Target, a bacterial heme-binding protein: MNFKKAVQYLEAAKSIGEEQGVQVSVAVLDAAGHLVLVARGKEEAWHGPYMAIGKARLAAAFRKPTSELMEQWKDRPMFGQSLTEIIPGGVTLNKGGFPIFEDGVCIGALGIGGGSPDIDHDIALKTVNSLVKSP

Starting antibody Fv: VH: QVQLVESGGGVVQPGRSLRLSCAASGFTFSKINMHWVRQTPDRGLEWVAIIYSIGNAKFYADSVKGRFTISRDNYKNTLYLQMNSLRAEDTAVYFCARKNKKPGQAIGFAYWGQGTLVTVSS VL: DIQMTQSPSTLSASVGDRVTITCRASQSIEELFAWYQQKPGKAPKLLIYKASNLQTGVPSRFSGSGSGTEFTLTISGLQPDDFVTYYCLQGLIDETFGQGTKVEIK

Folding the sequences together gives this model.
Amino acid sequence: MNFKKAVQYLEAAKSIGEEQGVQVSVAVLDAAGHLVLVARGKEEAWHGPYMAIGKARLAAAFRKPTSELMEQWKDRPMFGQSLTEIIPGGVTLNKGGFPIFEDGVCIGALGIGGGSPDIDHDIALKTVNSLVKSP
Amino acid sequence: QVQLVESGGGVVQPGRSLRLSCAASGFTFSKINMHWVRQTPDRGLEWVAIIYSIGNAKFYADSVKGRFTISRDNYKNTLYLQMNSLRAEDTAVYFCARKNKKPGQAIGFAYWGQGTLVTVSS
Amino acid sequence: DIQMTQSPSTLSASVGDRVTITCRASQSIEELFAWYQQKPGKAPKLLIYKASNLQTGVPSRFSGSGSGTEFTLTISGLQPDDFVTYYCLQGLIDETFGQGTKVEIK
């Protein structure tokens, strides 16, 4: 994941978010979970970038959408909460985080904030599918 | 102002192909996501496809996935729908449509063409 | 898939009447909802966006309300041009239209 590619994900996420009436906060991480790019959605939503980073970090750590991790851990809330202490920088256990794959290899992760959980999930899914198709 | 004009409709046999065009004017076409929506008297309105202004993002209704291809030519300000393996149930008036650019007004198609009729019959 | 159930399918009324059309979603769609009017042989016309906001150029006799799963279009003081068909649209995940409500003169 390089800066040029991260900008493509940002632009796609913004365009897709507009179709849902949402000004999205967007985070793009590399495969090691390091931040490449973050953008705030609504100006007054200062927490948006941090929430987006936390979703992307969780997706990068487990190579799975955060929606799938939520379902996997629904009966273990203490485990889910402990991850904020274990994963450096913290994570957000909420919908809107997706790993990014190219040719079956994880190259990074995307995090979307600014909408409801289902809206953030839909935007993230469509954004990932718009640039890099997952198997 | 904003104008969308569809063309390319007609009568075709099942299994054949048809290409629809939508000529756009009165706005910066290259910056706007574009949609196809179709309508029949008995099934009403059905969303068909979207092509986003950036990237290669295209999404289709399940009823047309694998048979229809949406595309755009930003130099000609033209949206296309390539319809392959046509079926009788694809008989409809086809509209191109777009939403408002402003985020708070983006829910709902604010601009439509007048439609072009596609009839698929033996 | 989100199902949109529009009622009634047909509505009989007189000029000047107040009428209400309802759409119900199979799951919460928040305010990602719109109302359309369609005259015969014409493209649909957007009336209400984001559940309650009047589109530019639409008369104030049209109003929308609702959020979540139940949405209403109210027409106060029906005019002759209002005896046409109305559709709802959800835009949460994919675009899904209701089946329509035809408003007929009594």

The site was mostly helical, covering target residues Glu11 to Gln23 and Ser116 to Ser130. In the starting complex, Glu19 sat among HC Asn33, His35, Ile50, Tyr52 and Lys99, while the light chain reached Gln20, Ser116, Ile119, Asp122 and Lys126. HC and LC mark the binder's heavy and light chains, each numbered sequentially, and residues without a chain label are the target's. All structures and binding changes here were computed, and none was observed in an experiment.

The first design swapped HC Lys99 to Pro and was predicted to underperform the parent sequence, the best so far, by a wide margin. From CDR-H3, the lysine had formed a salt bridge with Glu19 and a hydrogen bond to its backbone. Proline can supply neither, and the complex could no longer be modelled with confidence.

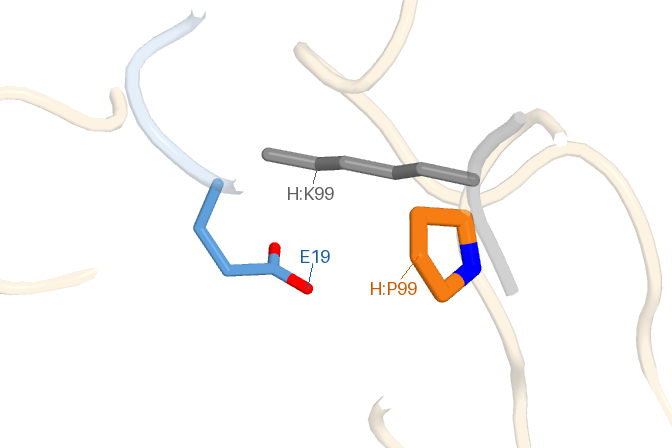
HC Lys99 to Pro beside Glu19, with the old side chain gray, the new one orange and the target blue. Throughout, dashed lines are the polar contacts of just the one model drawn; only those that persist from model to model count as bonds in the text.

As a result of swapping HC Tyr52 to Trp, predicted affinity fell steeply. This CDR-H2 tyrosine had lain against Ser15, Ile16 and Glu19. No reliable placement emerged for the variant, perhaps because the larger indole did not fit against the helix.

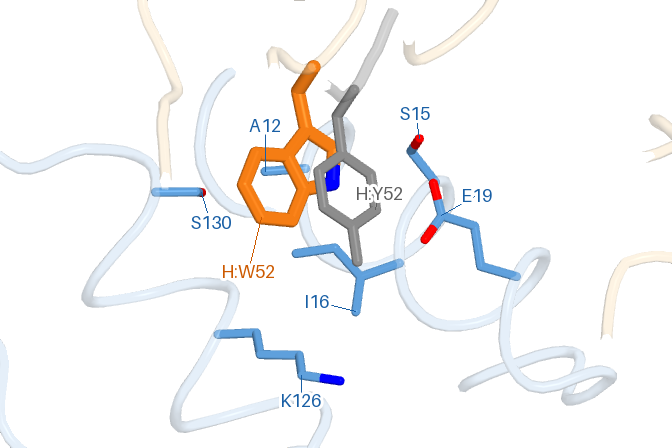
HC Tyr52 to Trp, with Ala12, Ser15, Ile16, Glu19, Lys126 and Ser130.

The next design combined HC Lys99 to Ile with LC Leu32 to Tyr, and the computed outcome was a large decline. Isoleucine removed the charge that paired with Glu19, while tyrosine replaced a CDR-L1 leucine resting on Ile119. The binding mode became uncertain. Losing the lysine may have been enough, but the swaps were not tested separately.

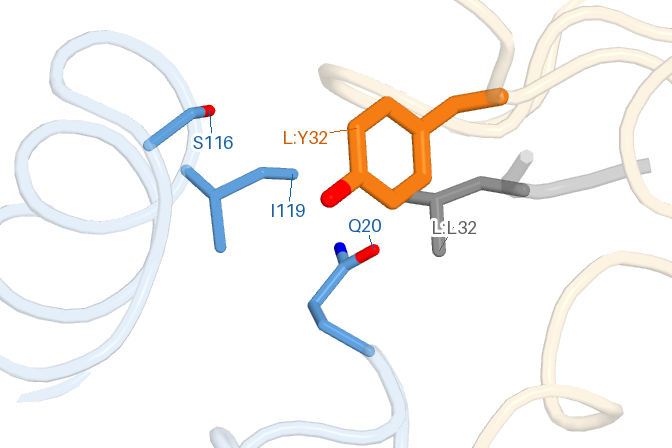
LC Leu32 to Tyr, with Gln20, Ser116 and Ile119.

With HC Asn33 to Tyr applied, binding was expected to be greatly reduced. The small CDR-H1 amide had hydrogen-bonded to Glu19 and to Ser15, including its backbone. A bulky ring probably could not reproduce that close polar fit, and the model found no convincing arrangement.

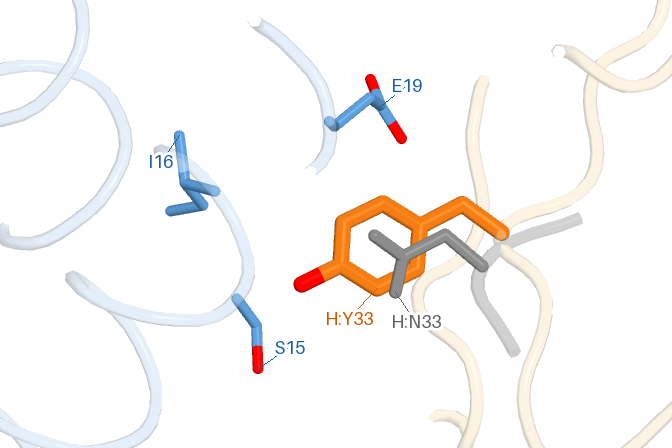
HC Asn33 to Tyr, with Ser15, Ile16 and Glu19.

The double swap of HC Ile54 to Leu and LC Leu32 to Phe was classed by the prediction as strongly affinity-reducing. HC Ile54 had leaned on Glu11 and Ser15, and LC Leu32 on Ile119. Both swaps kept hydrophobic character while changing shape, but with no dependable structure, neither could be singled out.

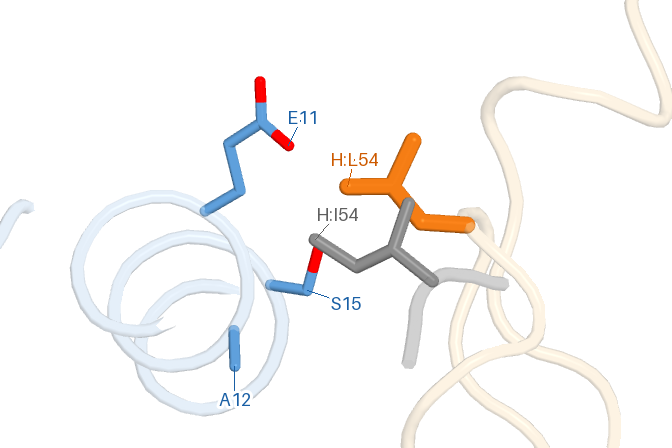
HC Ile54 to Leu, with Glu11, Ala12 and Ser15.

According to the prediction, HC Lys99 to His made the binder much worse at holding the target. Histidine is shorter than lysine and mostly uncharged at neutral pH, so it was probably a poor partner for Glu19. The docking was again unresolved.

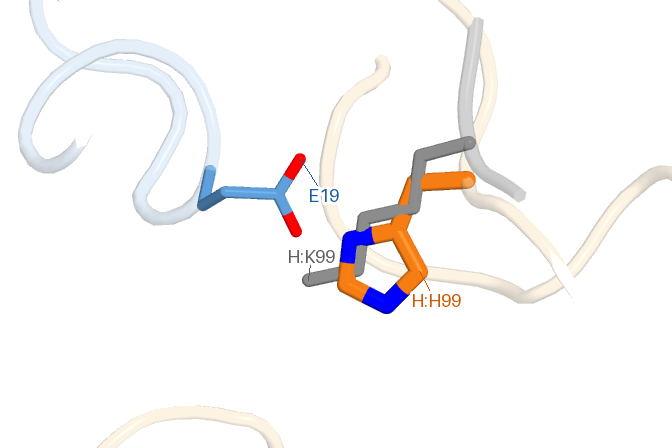
HC Lys99 to His beside Glu19.

Swapping HC His35 to Thr gave a design computed to fall far behind the parent sequence. The histidine had hydrogen-bonded to Glu19. Threonine can also donate a hydrogen bond but likely lacked the reach, though the modelled complex was too uncertain to confirm this.

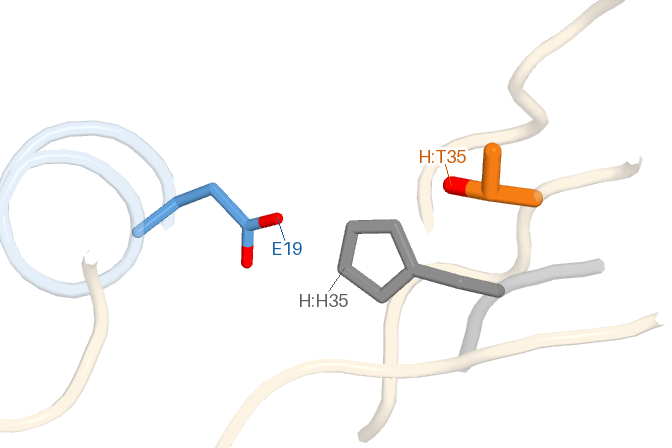
HC His35 to Thr beside Glu19.

After HC Asn56 to Lys, predicted affinity held about level. This CDR-H2 asparagine had only grazed Ser130, and the lysine made no persistent contact, suggesting that the position contributed little. The parent sequence was retained.

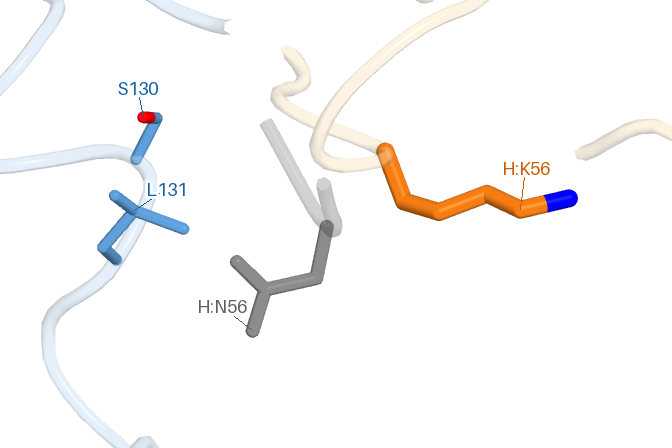
HC Asn56 to Lys, with Ser130 and Leu131.

LC Asp94 was then changed to Glu, and the outcome for modelled binding was a decline. The CDR-L3 aspartate had made only glancing contact with Lys126. Glutamate kept the charge and added length, yet left the binder's position in doubt, a result that so faint a contact did not explain.

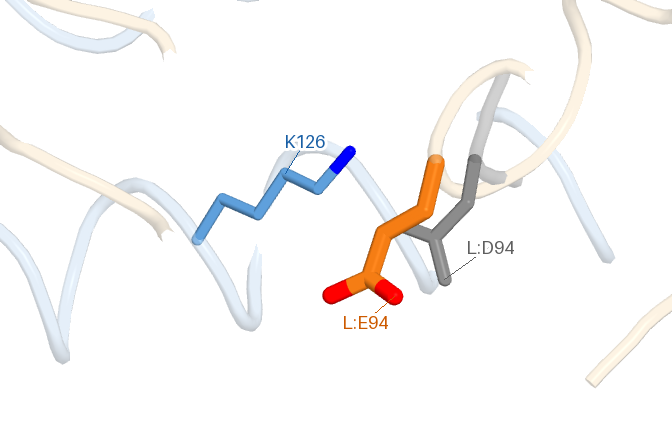
LC Asp94 to Glu beside Lys126.

With HC Lys99 to Leu in place, binding was predicted to be much weaker, again without a trustworthy complex. Leucine offered hydrocarbon bulk but no charge or side-chain hydrogen bond. Together with proline, isoleucine and histidine, it suggested that Glu19 needed a long, positively charged partner here.

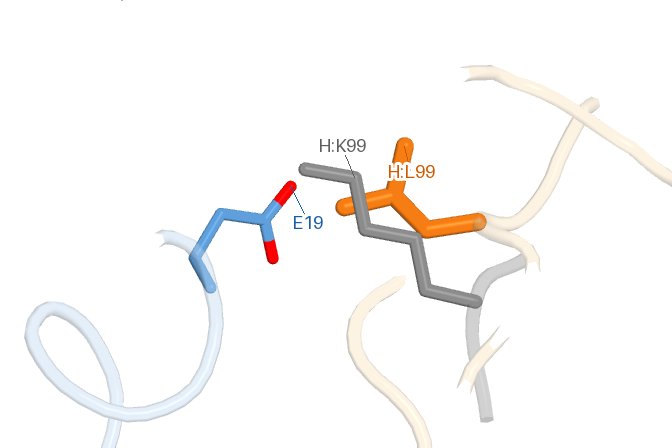
HC Lys99 to Leu beside Glu19.

The design carrying HC Ala57 to Leu came out as strongly affinity-enhancing in the prediction. The CDR-H2 alanine had touched Ser130, whereas leucine settled against Ala12 and Ile16, plausibly covering a hydrophobic patch that a methyl group could not reach. HC Phe59 also gained contact with Ile16, HC His35 packing against Glu19, and LC Ile93 contact with Asp118. In exchange, HC Asn33 lost a hydrogen bond to Ser15, HC Ile107 its packing against Gln20, and LC Leu32 most of its contact with Ile119. This became the parent sequence.

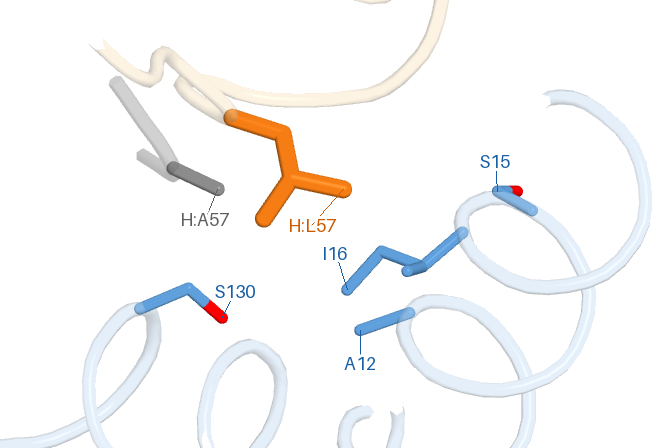
HC Ala57 to Leu, with Ala12, Ser15, Ile16 and Ser130.

LC Leu32 to Phe together with LC Gly91 to Ile made the binder, by the prediction, better at holding the target. The leucine had by now only skimmed Gln20 and Ile119, while phenylalanine lay against Val22 and Ile119, nonpolar partners suited to its ring. The isoleucine, like the glycine, merely brushed Gln20. Elsewhere, HC Gln105 gained a backbone-to-backbone hydrogen bond with Gly21 and HC Phe59 met Ser130, while HC His35 lost its packing against Glu19. The ring offered an appealing explanation, but it had also appeared in the earlier unfavorable pair, and neither swap was isolated. Both were carried forward.

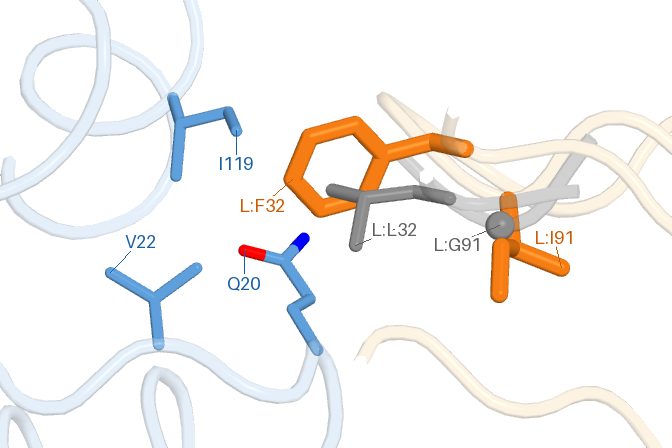
LC Leu32 to Phe and LC Gly91 to Ile, with Gln20, Val22 and Ile119.

The swap of LC Asp94 to Gly was predicted to outperform the parent sequence. In that parent the aspartate formed a salt bridge with Lys126. Glycine gave this up and hydrogen-bonded to Gln20 through its backbone. The LC Ile91 backbone and HC Lys99 also gained hydrogen bonds to Gln20, although the bond from HC Gln105 to Gly21 disappeared. Removing the side chain may have let CDR-L3 settle around Gln20, as the longer glutamate presumably could not. The glycine was kept.

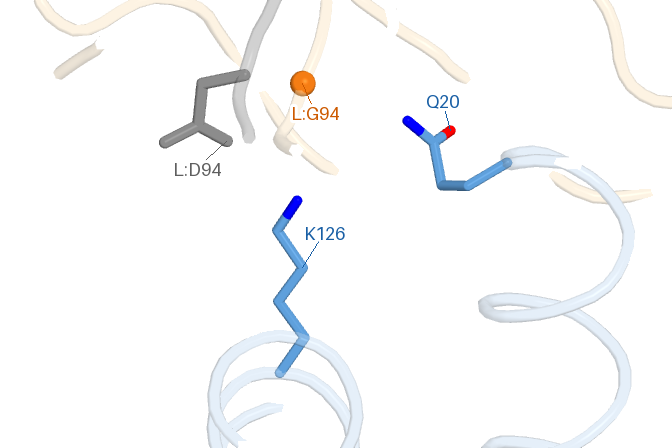
LC Asp94 to Gly, with Gln20 and Lys126.

As a result of LC Glu30 to Thr, computed affinity decreased. The CDR-L1 glutamate had hydrogen-bonded to Ser116, and the shorter threonine found no lasting partner. HC Lys99 and LC Ile91 also lost their bonds to Gln20, and LC Glu95 came close to the like-charged Glu19. The Ser116 contact may therefore have helped position the light chain. The swap was dropped.

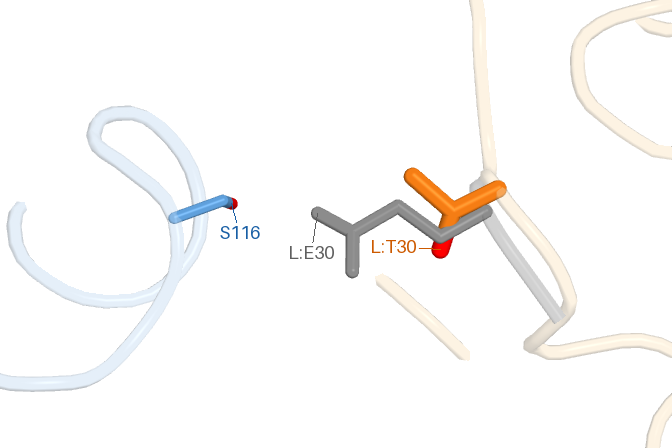
LC Glu30 to Thr beside Ser116.

The best design overall carried HC Ala57 to Leu, LC Leu32 to Phe, LC Gly91 to Ile and LC Asp94 to Gly. It was predicted to bind far better than the start, with a confidently modelled interface.

Final sequence: VH: QVQLVESGGGVVQPGRSLRLSCAASGFTFSKINMHWVRQTPDRGLEWVAIIYSIGNLKFYADSVKGRFTISRDNYKNTLYLQMNSLRAEDTAVYFCARKNKKPGQAIGFAYWGQGTLVTVSS VL: DIQMTQSPSTLSASVGDRVTITCRASQSIEEFFAWYQQKPGKAPKLLIYKASNLQTGVPSRFSGSGSGTEFTLTISGLQPDDFVTYYCLQILIGETFGQGTKVEIK

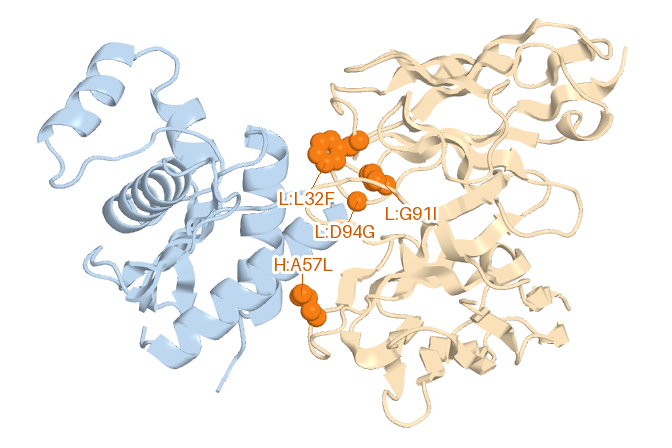
The whole final complex, with the target pale blue, the binder pale orange and the side chains that differ from the start as orange spheres.

For this target, the predictions favored a polar pocket around Glu19, with the long positive side chain of HC Lys99 and the hydrogen-bonding HC Asn33 and His35, flanked by HC Ile50 and Tyr52. Beside it they favored a larger aliphatic side chain at HC 57 to cover Ala12 and Ile16. On the light chain, they favored glycine at LC 94 for backbone bonding to Gln20, glutamate at LC 30 to reach Ser116 and, as a pair, LC Phe32 against Val22 with LC Ile91. They argued against removing the charge at HC 99, enlarging HC 33 or HC 52, shortening HC 35 or LC 30, and lengthening the acid at LC 94.